A binder for this HotDog ACOT-type domain-containing protein from Eubacteriales faces a problem of mixed chemistry. The site is built largely from strands and loops, where hydrophobic side chains lie among charged ones. Covering the first kind can release water favorably, while covering the second carries a cost unless a suitable partner is supplied. The binder here is a nanobody, numbered sequentially along its chain. Every structure and outcome that follows is computed, not measured in an assay.

The target sequence is MELATRKFVRPEHLNHHQTLYAGYISECMTEAAFIALACTLGHTDHVVLAAMNDIRITKPTKAGEIVELFWEVSHVGTTSVEFRITGQSMLNQENRFSGKIVFVTVDDEGKKTPHHLKS

The starting nanobody is DVQLVESGGGLVQPGGSLRLSCAASGDISSIVLMGWYRQAPGKQRELVATITIEGYTQYADSVKGRFTISRDNAKNTVYLQMNSLRPEDTAVYYCNAISEPLPDLFIDYWGQGTLVTVSS

Predicted complex (target, then binder):
């Protein structure tokens, strides 16, 4: 797994239970997935986010924590790439959430086109 | 750069107390949290306690209820009050500061360490 980014959890990122809000988790995972795409493809042009799958929140995260978002390629299609994103506490390496983000490569007309990634 | 100056380590009997201090100086405006780690001989460095600039604290389970982390915001100094010390608390204690000078860019700073010995 590769590190994409780190996020300091602030009070405005919390739900009414004082734990990390699921909507913000989805935002962080999308950002991490675009970083993963840039690292893998060398650019982010002519791609669309096609799916967000299997988002799991396995443990709560509170204000004052720093979460590390890691990525790995979990599937490579002809015109698609899927990343697994995992959020861990920086301080104790505990897994907090995970999910899968799928991108599809497209041409100037929006039609699917091969990406030529190494699998 | 951030400079960290630690003090307060030493030799103490089981059941005793020590207070560690760590003063931060330099480019301190971007510090988001400070804390203490420890490393015993032959073991990996482990988290002890952290505190954010807003005052949120976290503790390792092994020290919860015995150790208290606090911060003097005016002095940019954190303290670790260690009570009911045990021989297994013997370690080099390191002050840590984490800064965020740019969004999502985190830089770790470490002190030189201070030895705490709890002898039976």
């Amino acid at each position: 797994m590769e590190l994409a980014t780190r996020k300091f959890v602030r009070p405005e990122h919390l739900n009414h239970h004082q734990t990390l809000y699921a909507g913000y988790i989805s935002e962080c995972m999308t950002e991490a997935a675009f970083i993963a795409l840039a690292c893998t493809l060398g650019h982010t042009d002519h791609v669309v986010l096609a799916a967000m799958n299997d988002i799991r929140i396995t443990k709560p995260t509170k204000a004052g924590e720093i979460v590390e978002l890691f990525w790995e390629v979990s599937h490579v299609g002809t015109t698609s790439v899927e990343f697994r994103i995992t959020g861990q506490s920086m301080l104790n390496q505990e897994n907090r959430f995970s999910g899968k983000i799928v991108f599809v490569t497209v041409d100037d007309e929006g039609k699917k086109t091969p990406h030529h990634l190494k699998s | 750069d951030v400079q960290l100056v630690e003090s307060g380590g030493g030799l103490v009997q089981p059941g005793g107390s020590l207070r560690l201090s760590c003063a931060a100086s330099g480019d301190i405006s971007s510090i988001v949290l400070m804390g203490w780690y420890r490393q015993a001989p032959g073991k990996q460095r482990e988290l002890v306690a952290t505190i954010t600039i807003e005052g949120y604290t976290q503790y390792a389970d092994s020290v919860k209820g015995r150790f208290t982390i606090s911060r003097d915001n005016a002095k940019n100094t954190v303290y670790l009050q260690m009570n009911s010390l045990r021989p297994e608390d013997t370690a080099v204690y390191y002050c840590n500061a984490i800064s965020e000078p740019l969004p999502d860019l985190f830089i770790d700073y470490w002190g030189q360490g201070t030895l705490v010995t709890v002898s039976s």

In the starting model, binder Val32 and Leu33 of CDR1 meet target Phe8 and Ile66, respectively, and framework Leu47 rests on target Leu91. CDR2 reaches target Phe8, Pro11, Ala63 and Gly64. CDR3 covers target residues from Arg6 to Phe8, along with Ile66 and Met90, and forms salt bridges to Lys7 and Arg10. Each round alters the working design, the best nanobody so far, and is judged against it.

Phe106Glu, in CDR3, yields a binder predicted to grip the target less firmly. The phenylalanine lies against target Arg6, Lys7, Phe8 and Ile66, whereas the variant has no reliable placement. Two basic neighbors might seem to invite an acid, but their long hydrocarbon stems, together with Phe8 and Ile66, probably make this a place for a nonpolar ring.

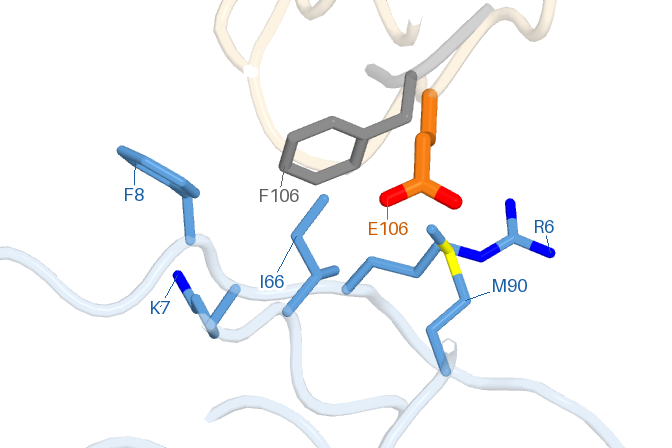
Phe106Glu is laid onto the earlier pose, with the old side chain gray, the new one orange, and target Arg6, Lys7, Phe8, Ile66 and Met90 blue. Here and below, any dashes link polar atoms that lie close in one sampled model; the description keeps to bonds found in a majority of the models.

The Asp108Phe variant is a stronger binder in the prediction. The CDR3 aspartate has no lasting contact, while the phenylalanine lies against target Arg6 and Met90. Binder Leu33 also gains contact with target Leu91, and binder Ile98 gives up target Met90. An aromatic ring suits both a flexible thioether and the flank of an arginine, which plausibly explains the gain. Phe108 enters the working design.

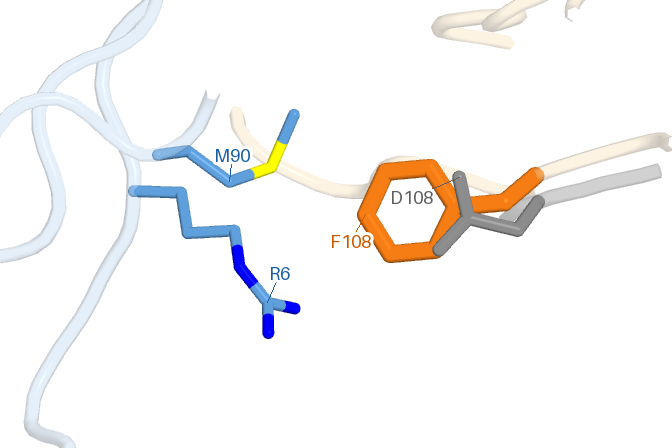
Asp108Phe is shown with target Arg6 and Met90.

Together, Ser30Asn in CDR1 and Ile53Val in CDR2 leave the modelled complex about as stable as before. Neither position holds a steady contact with the target, before or after, so these conservative swaps have little to disturb. Neither is kept.

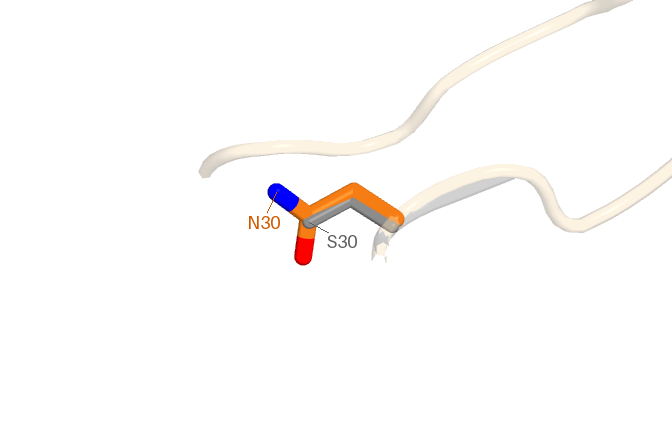
Ser30Asn is shown with no target residue near enough to draw.

Asp104Gln, in CDR3, is predicted to be detrimental to binding. The aspartate lies along target Lys7 and forms a salt bridge with it, though it also sits near the like charge of target Glu31. With glutamine, no dependable pose emerges. Neutralizing the position should remove both attraction and repulsion, and the result suggests that the attraction matters more.

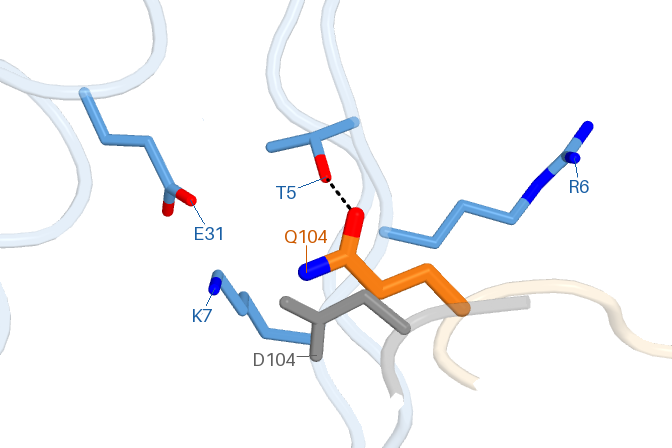
Asp104Gln is shown with target Thr5, Arg6, Lys7 and Glu31.

With Val32His in CDR1, we see much looser predicted binding. Valine presses a compact hydrocarbon branch against target Phe8, and the histidine variant cannot be placed with confidence. The larger, more polar imidazole may fit poorly beside a ring that other binder residues already surround.

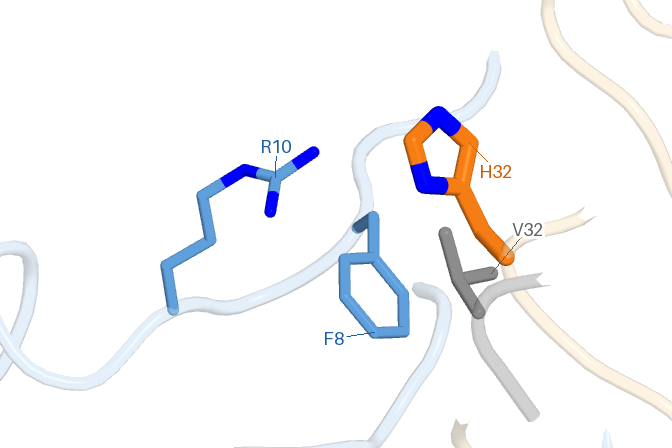
Val32His is shown with target Phe8 and Arg10.

If Tyr56His is applied to CDR2, computed binding goes down. Tyrosine covers target Pro11 and Ala63, and with histidine the pose becomes uncertain. Proline rings pair well with broad aromatic faces, and the smaller, more polar imidazole is probably an inadequate substitute.

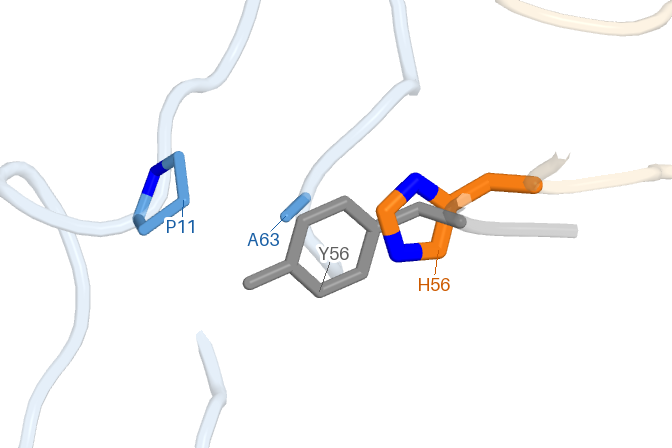
Tyr56His is shown with target Pro11 and Ala63.

Gln58Lys in CDR2, combined with Glu100Asp in CDR3, gives a binder expected to hold the target far less firmly. Beforehand, Gln58 touches target Glu65 and Glu100 forms a salt bridge with target Arg10; afterwards there is no trustworthy pose. The shorter acid may fall short of the arginine, or lysine may be unwelcome despite the nearby glutamate. The paired swaps do not separate these explanations.

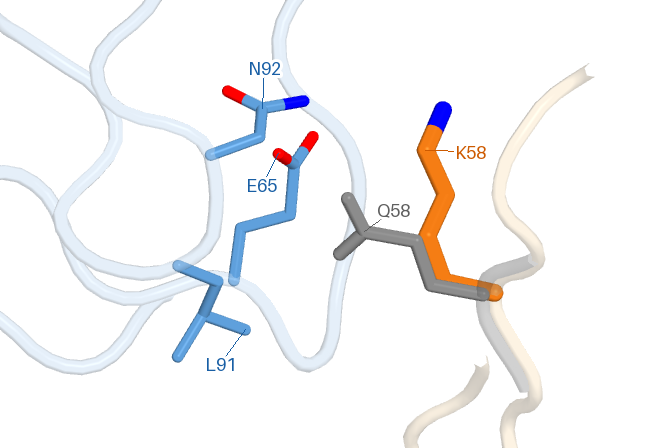
Gln58Lys is laid onto the earlier pose beside target Glu65, Leu91 and Asn92.

The variant carrying Thr52Ser and Ile53Val, both in CDR2, is a stronger predicted binder. Position 52 keeps its contact with target Phe8 but loses target Gly64. Val53 now reaches Phe8, which the isoleucine did not, and binder Glu54 gains target Pro11. Trimming a carbon from each side chain may let the loop settle closer. Ile53Val made no evident difference alongside Ser30Asn, but Thr52Ser is not tested alone, so the credit belongs to the pair. Both join the working design.

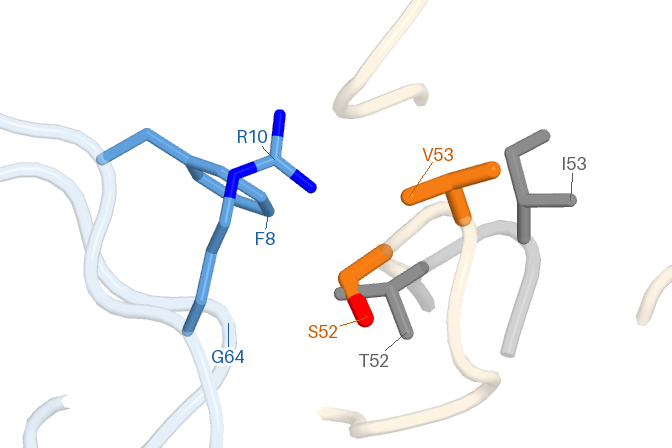
Thr52Ser and Ile53Val are shown with target Phe8, Arg10 and Gly64.

Gln58Arg with Phe106Asp greatly destabilizes the modelled complex. The glutamine's contact with target Glu65 and the ring's contacts with target Arg6, Lys7, Phe8 and Ile66 give way to an unresolved pose. An acid at 106 has already fared badly alone, making it a likely contributor, although the arginine may share the responsibility.

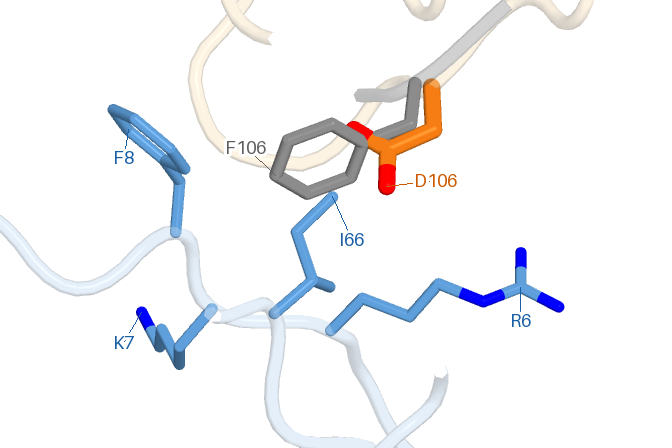
Phe106Asp is laid onto the earlier pose beside target Arg6, Lys7, Phe8 and Ile66.

Leu33Pro, in CDR1, is predicted to be severely detrimental to binding. In the working design the leucine only grazes target Gly64 and Ile66, yet the proline variant finds no reliable placement. Such light contacts do not explain so large a loss. Proline restricts the backbone and removes an amide hydrogen, so it may distort the nanobody itself.

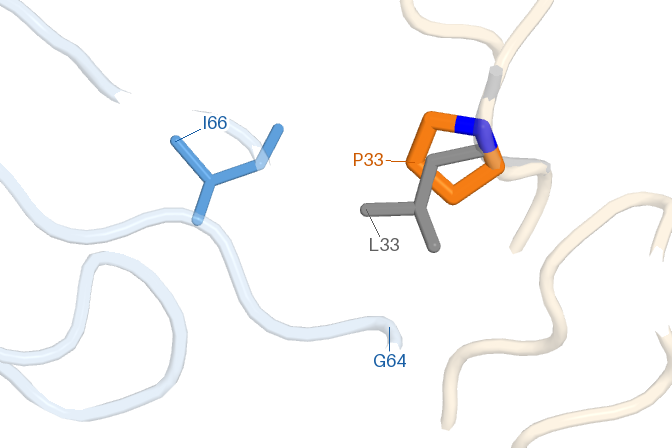
Leu33Pro is shown with target Gly64 and Ile66.

With Glu54Asp in CDR2, predicted binding holds about steady. The glutamate touches target Pro11 and forms a salt bridge with target Arg10, while aspartate retains only the proline contact. That bridge seems to contribute little, perhaps because binder Glu100 also pairs with the arginine. The working design keeps Glu54.

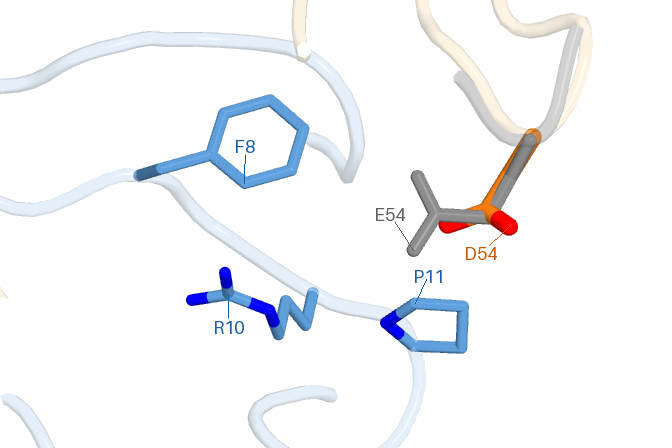
Glu54Asp is shown with target Phe8, Arg10 and Pro11.

If Phe108Tyr is applied, computed binding falls. The ring keeps target Met90 but loses target Arg6. Elsewhere, binder Thr50 parts from target Leu91 and binder Val53 from target Phe8. The added hydroxyl may need room or hydration that this spot cannot offer, nudging the wider interface out of position.

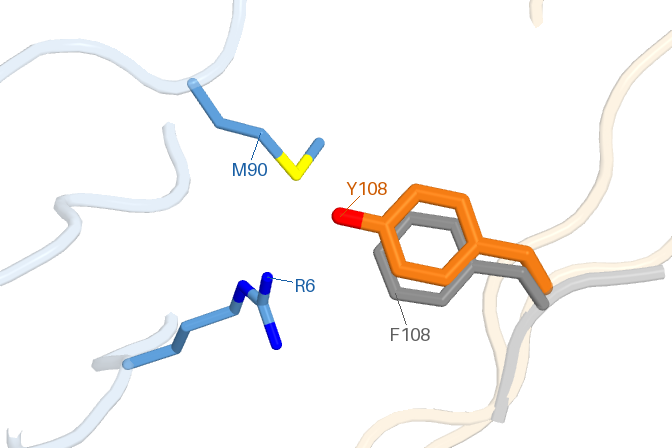
Phe108Tyr is shown with target Arg6 and Met90.

Val53Ile together with Asp104Lys yields a weaker grip in the model. The restored isoleucine loses target Phe8, and binder Thr50 loses target Leu91. Lys104 reverses the charge pairing, forming a salt bridge with target Glu31 while facing the like charge of target Lys7. Either swap could be responsible, but the result agrees with the glutamine round in suggesting that Lys7 is the more useful partner.

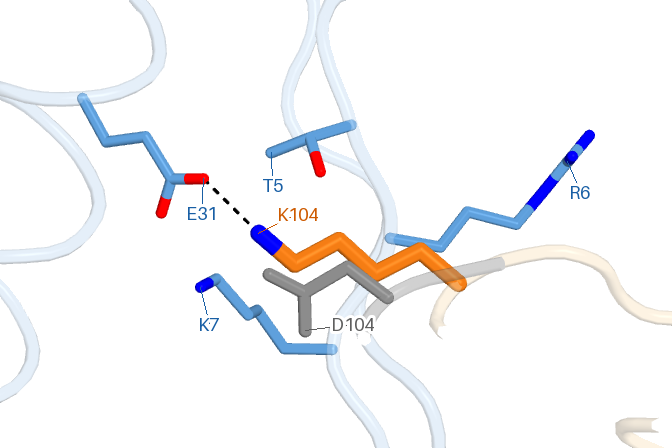
Asp104Lys is shown with target Thr5, Arg6, Lys7 and Glu31.

The Leu33Tyr variant is expected to be a far weaker binder. Leucine's glancing contact with target Gly64 and Ile66 is replaced by no dependable pose at all. A bulky, rigid phenol may crowd the interface. Taken with proline, this suggests that position 33 has to preserve local shape, however little of the target it touches.

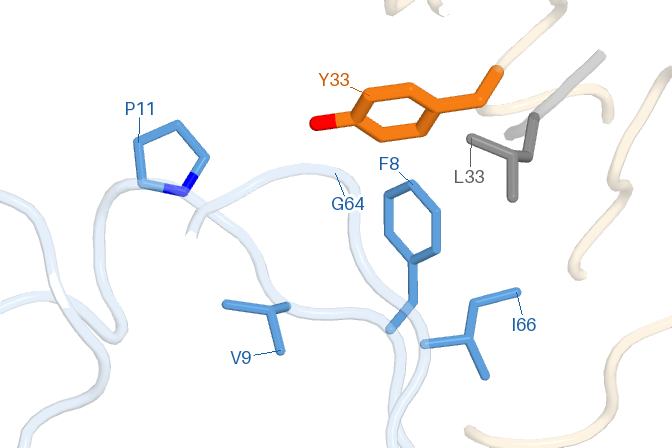
Leu33Tyr is shown with target Phe8, Val9, Pro11, Gly64 and Ile66.

Phe106Arg strongly destabilizes the computed complex. The ring's seat on target Arg6, Lys7, Phe8 and Ile66 is again lost to an uncertain pose. Arginine would bring positive charge close to two basic residues, but since acids also fare badly here, the common cause is probably the exchange of a nonpolar ring for a charge.

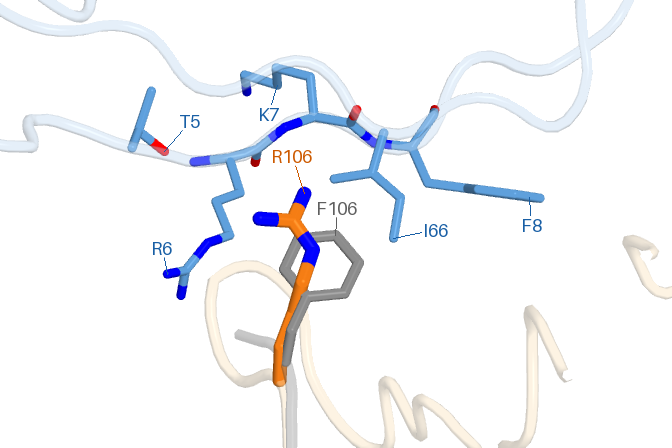
Phe106Arg is laid onto the earlier pose beside target Thr5, Arg6, Lys7, Phe8 and Ile66.

Gln58Tyr, in CDR2, is predicted to be beneficial for binding. Where glutamine touches target Glu65, tyrosine lies against target Leu91, and binder Thr50 loses its own contact with that leucine. A broad ring probably covers the hydrophobic side chain more effectively than threonine does. Tyr58 is carried into the working design.

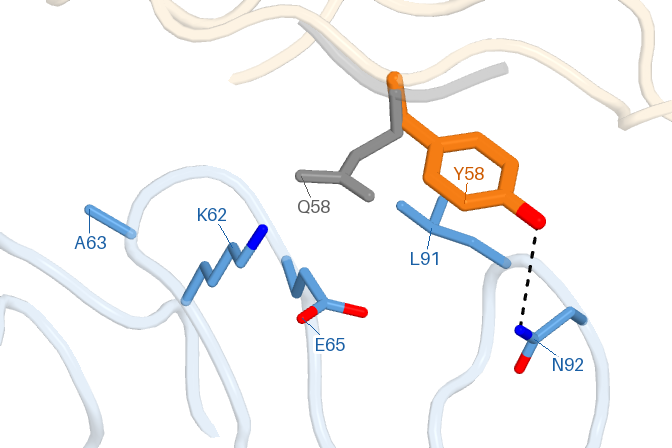
Gln58Tyr is shown with target Lys62, Ala63, Glu65, Leu91 and Asn92.

With Ser52Tyr in CDR2 and Phe106Trp in CDR3, we see much looser predicted binding. Serine touches only target Phe8, whereas tyrosine adds target Arg10, Pro11, Ala63 and Gly64 and hydrogen bonds to the backbone of target Val9 and Gly64. Tryptophan retains target Arg6, Phe8 and Ile66 but loses Lys7.

The whole pose also shifts. Binder Leu33, Tyr37 and Tyr58 gain target Phe8, Leu91 and Gln18, respectively, while binder Leu47, Val53 and Glu54 lose target Leu91, Phe8 and Pro11. One or both larger rings may pry the nanobody from its earlier fit, a cost the new contacts do not appear to repay. Neither swap is kept.

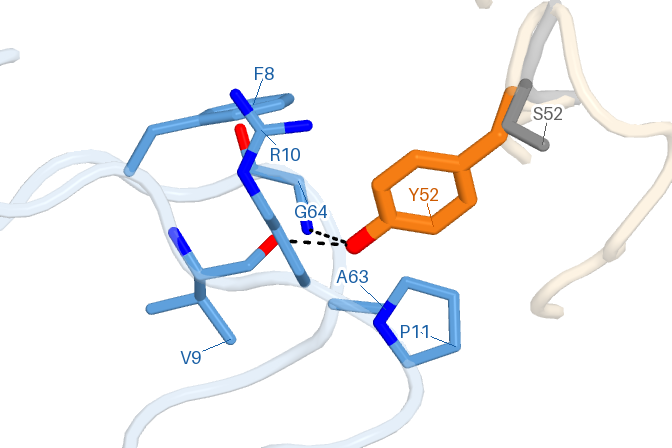
Ser52Tyr is shown with the old binder laid onto the new pose, beside target Phe8, Val9, Arg10, Pro11, Ala63 and Gly64.

The best design overall carries Thr52Ser, Ile53Val, Gln58Tyr and Asp108Phe. It is predicted to bind far better than the starting nanobody, although its modelled interface is only moderately certain.

Its sequence is DVQLVESGGGLVQPGGSLRLSCAASGDISSIVLMGWYRQAPGKQRELVATISVEGYTYYADSVKGRFTISRDNAKNTVYLQMNSLRPEDTAVYYCNAISEPLPDLFIFYWGQGTLVTVSS

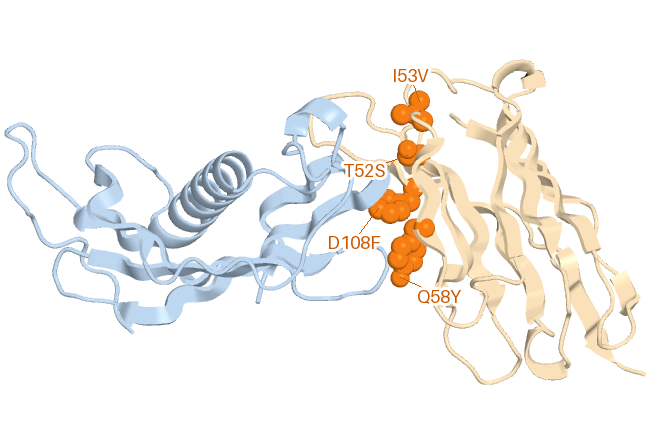
The final complex is shown with the target pale blue, the binder pale orange and the side chains that differ from the start as orange spheres.

The predictions favor a binder that covers this site with well-fitted, mostly nonpolar side chains. Target Phe8 is central, ringed by compact binder residues, Val32, Ser52 and Val53, and by Phe106, which also spans target Arg6, Lys7 and Ile66. Further aromatic rings serve the surrounding surface: Phe108 on target Arg6 and Met90, Tyr56 on target Pro11 and Ala63, and Tyr58 beside Leu47 on target Leu91. Binder Leu33 and Ile98 complete the cover of target Ile66. An acid is favored at 104, opposite target Lys7. Glu100 retains its bridge to target Arg10, though its worth is never tested alone, and either acid serves at 54.

The predictions disfavor a charge at 106, histidine at 32 or 56, proline or tyrosine at 33, glutamine at 104 and even an added hydroxyl at 108. Basic residues at 58, lysine at 104 and larger rings at 52 and 106 fare badly only in paired swaps, so the case against each is less certain.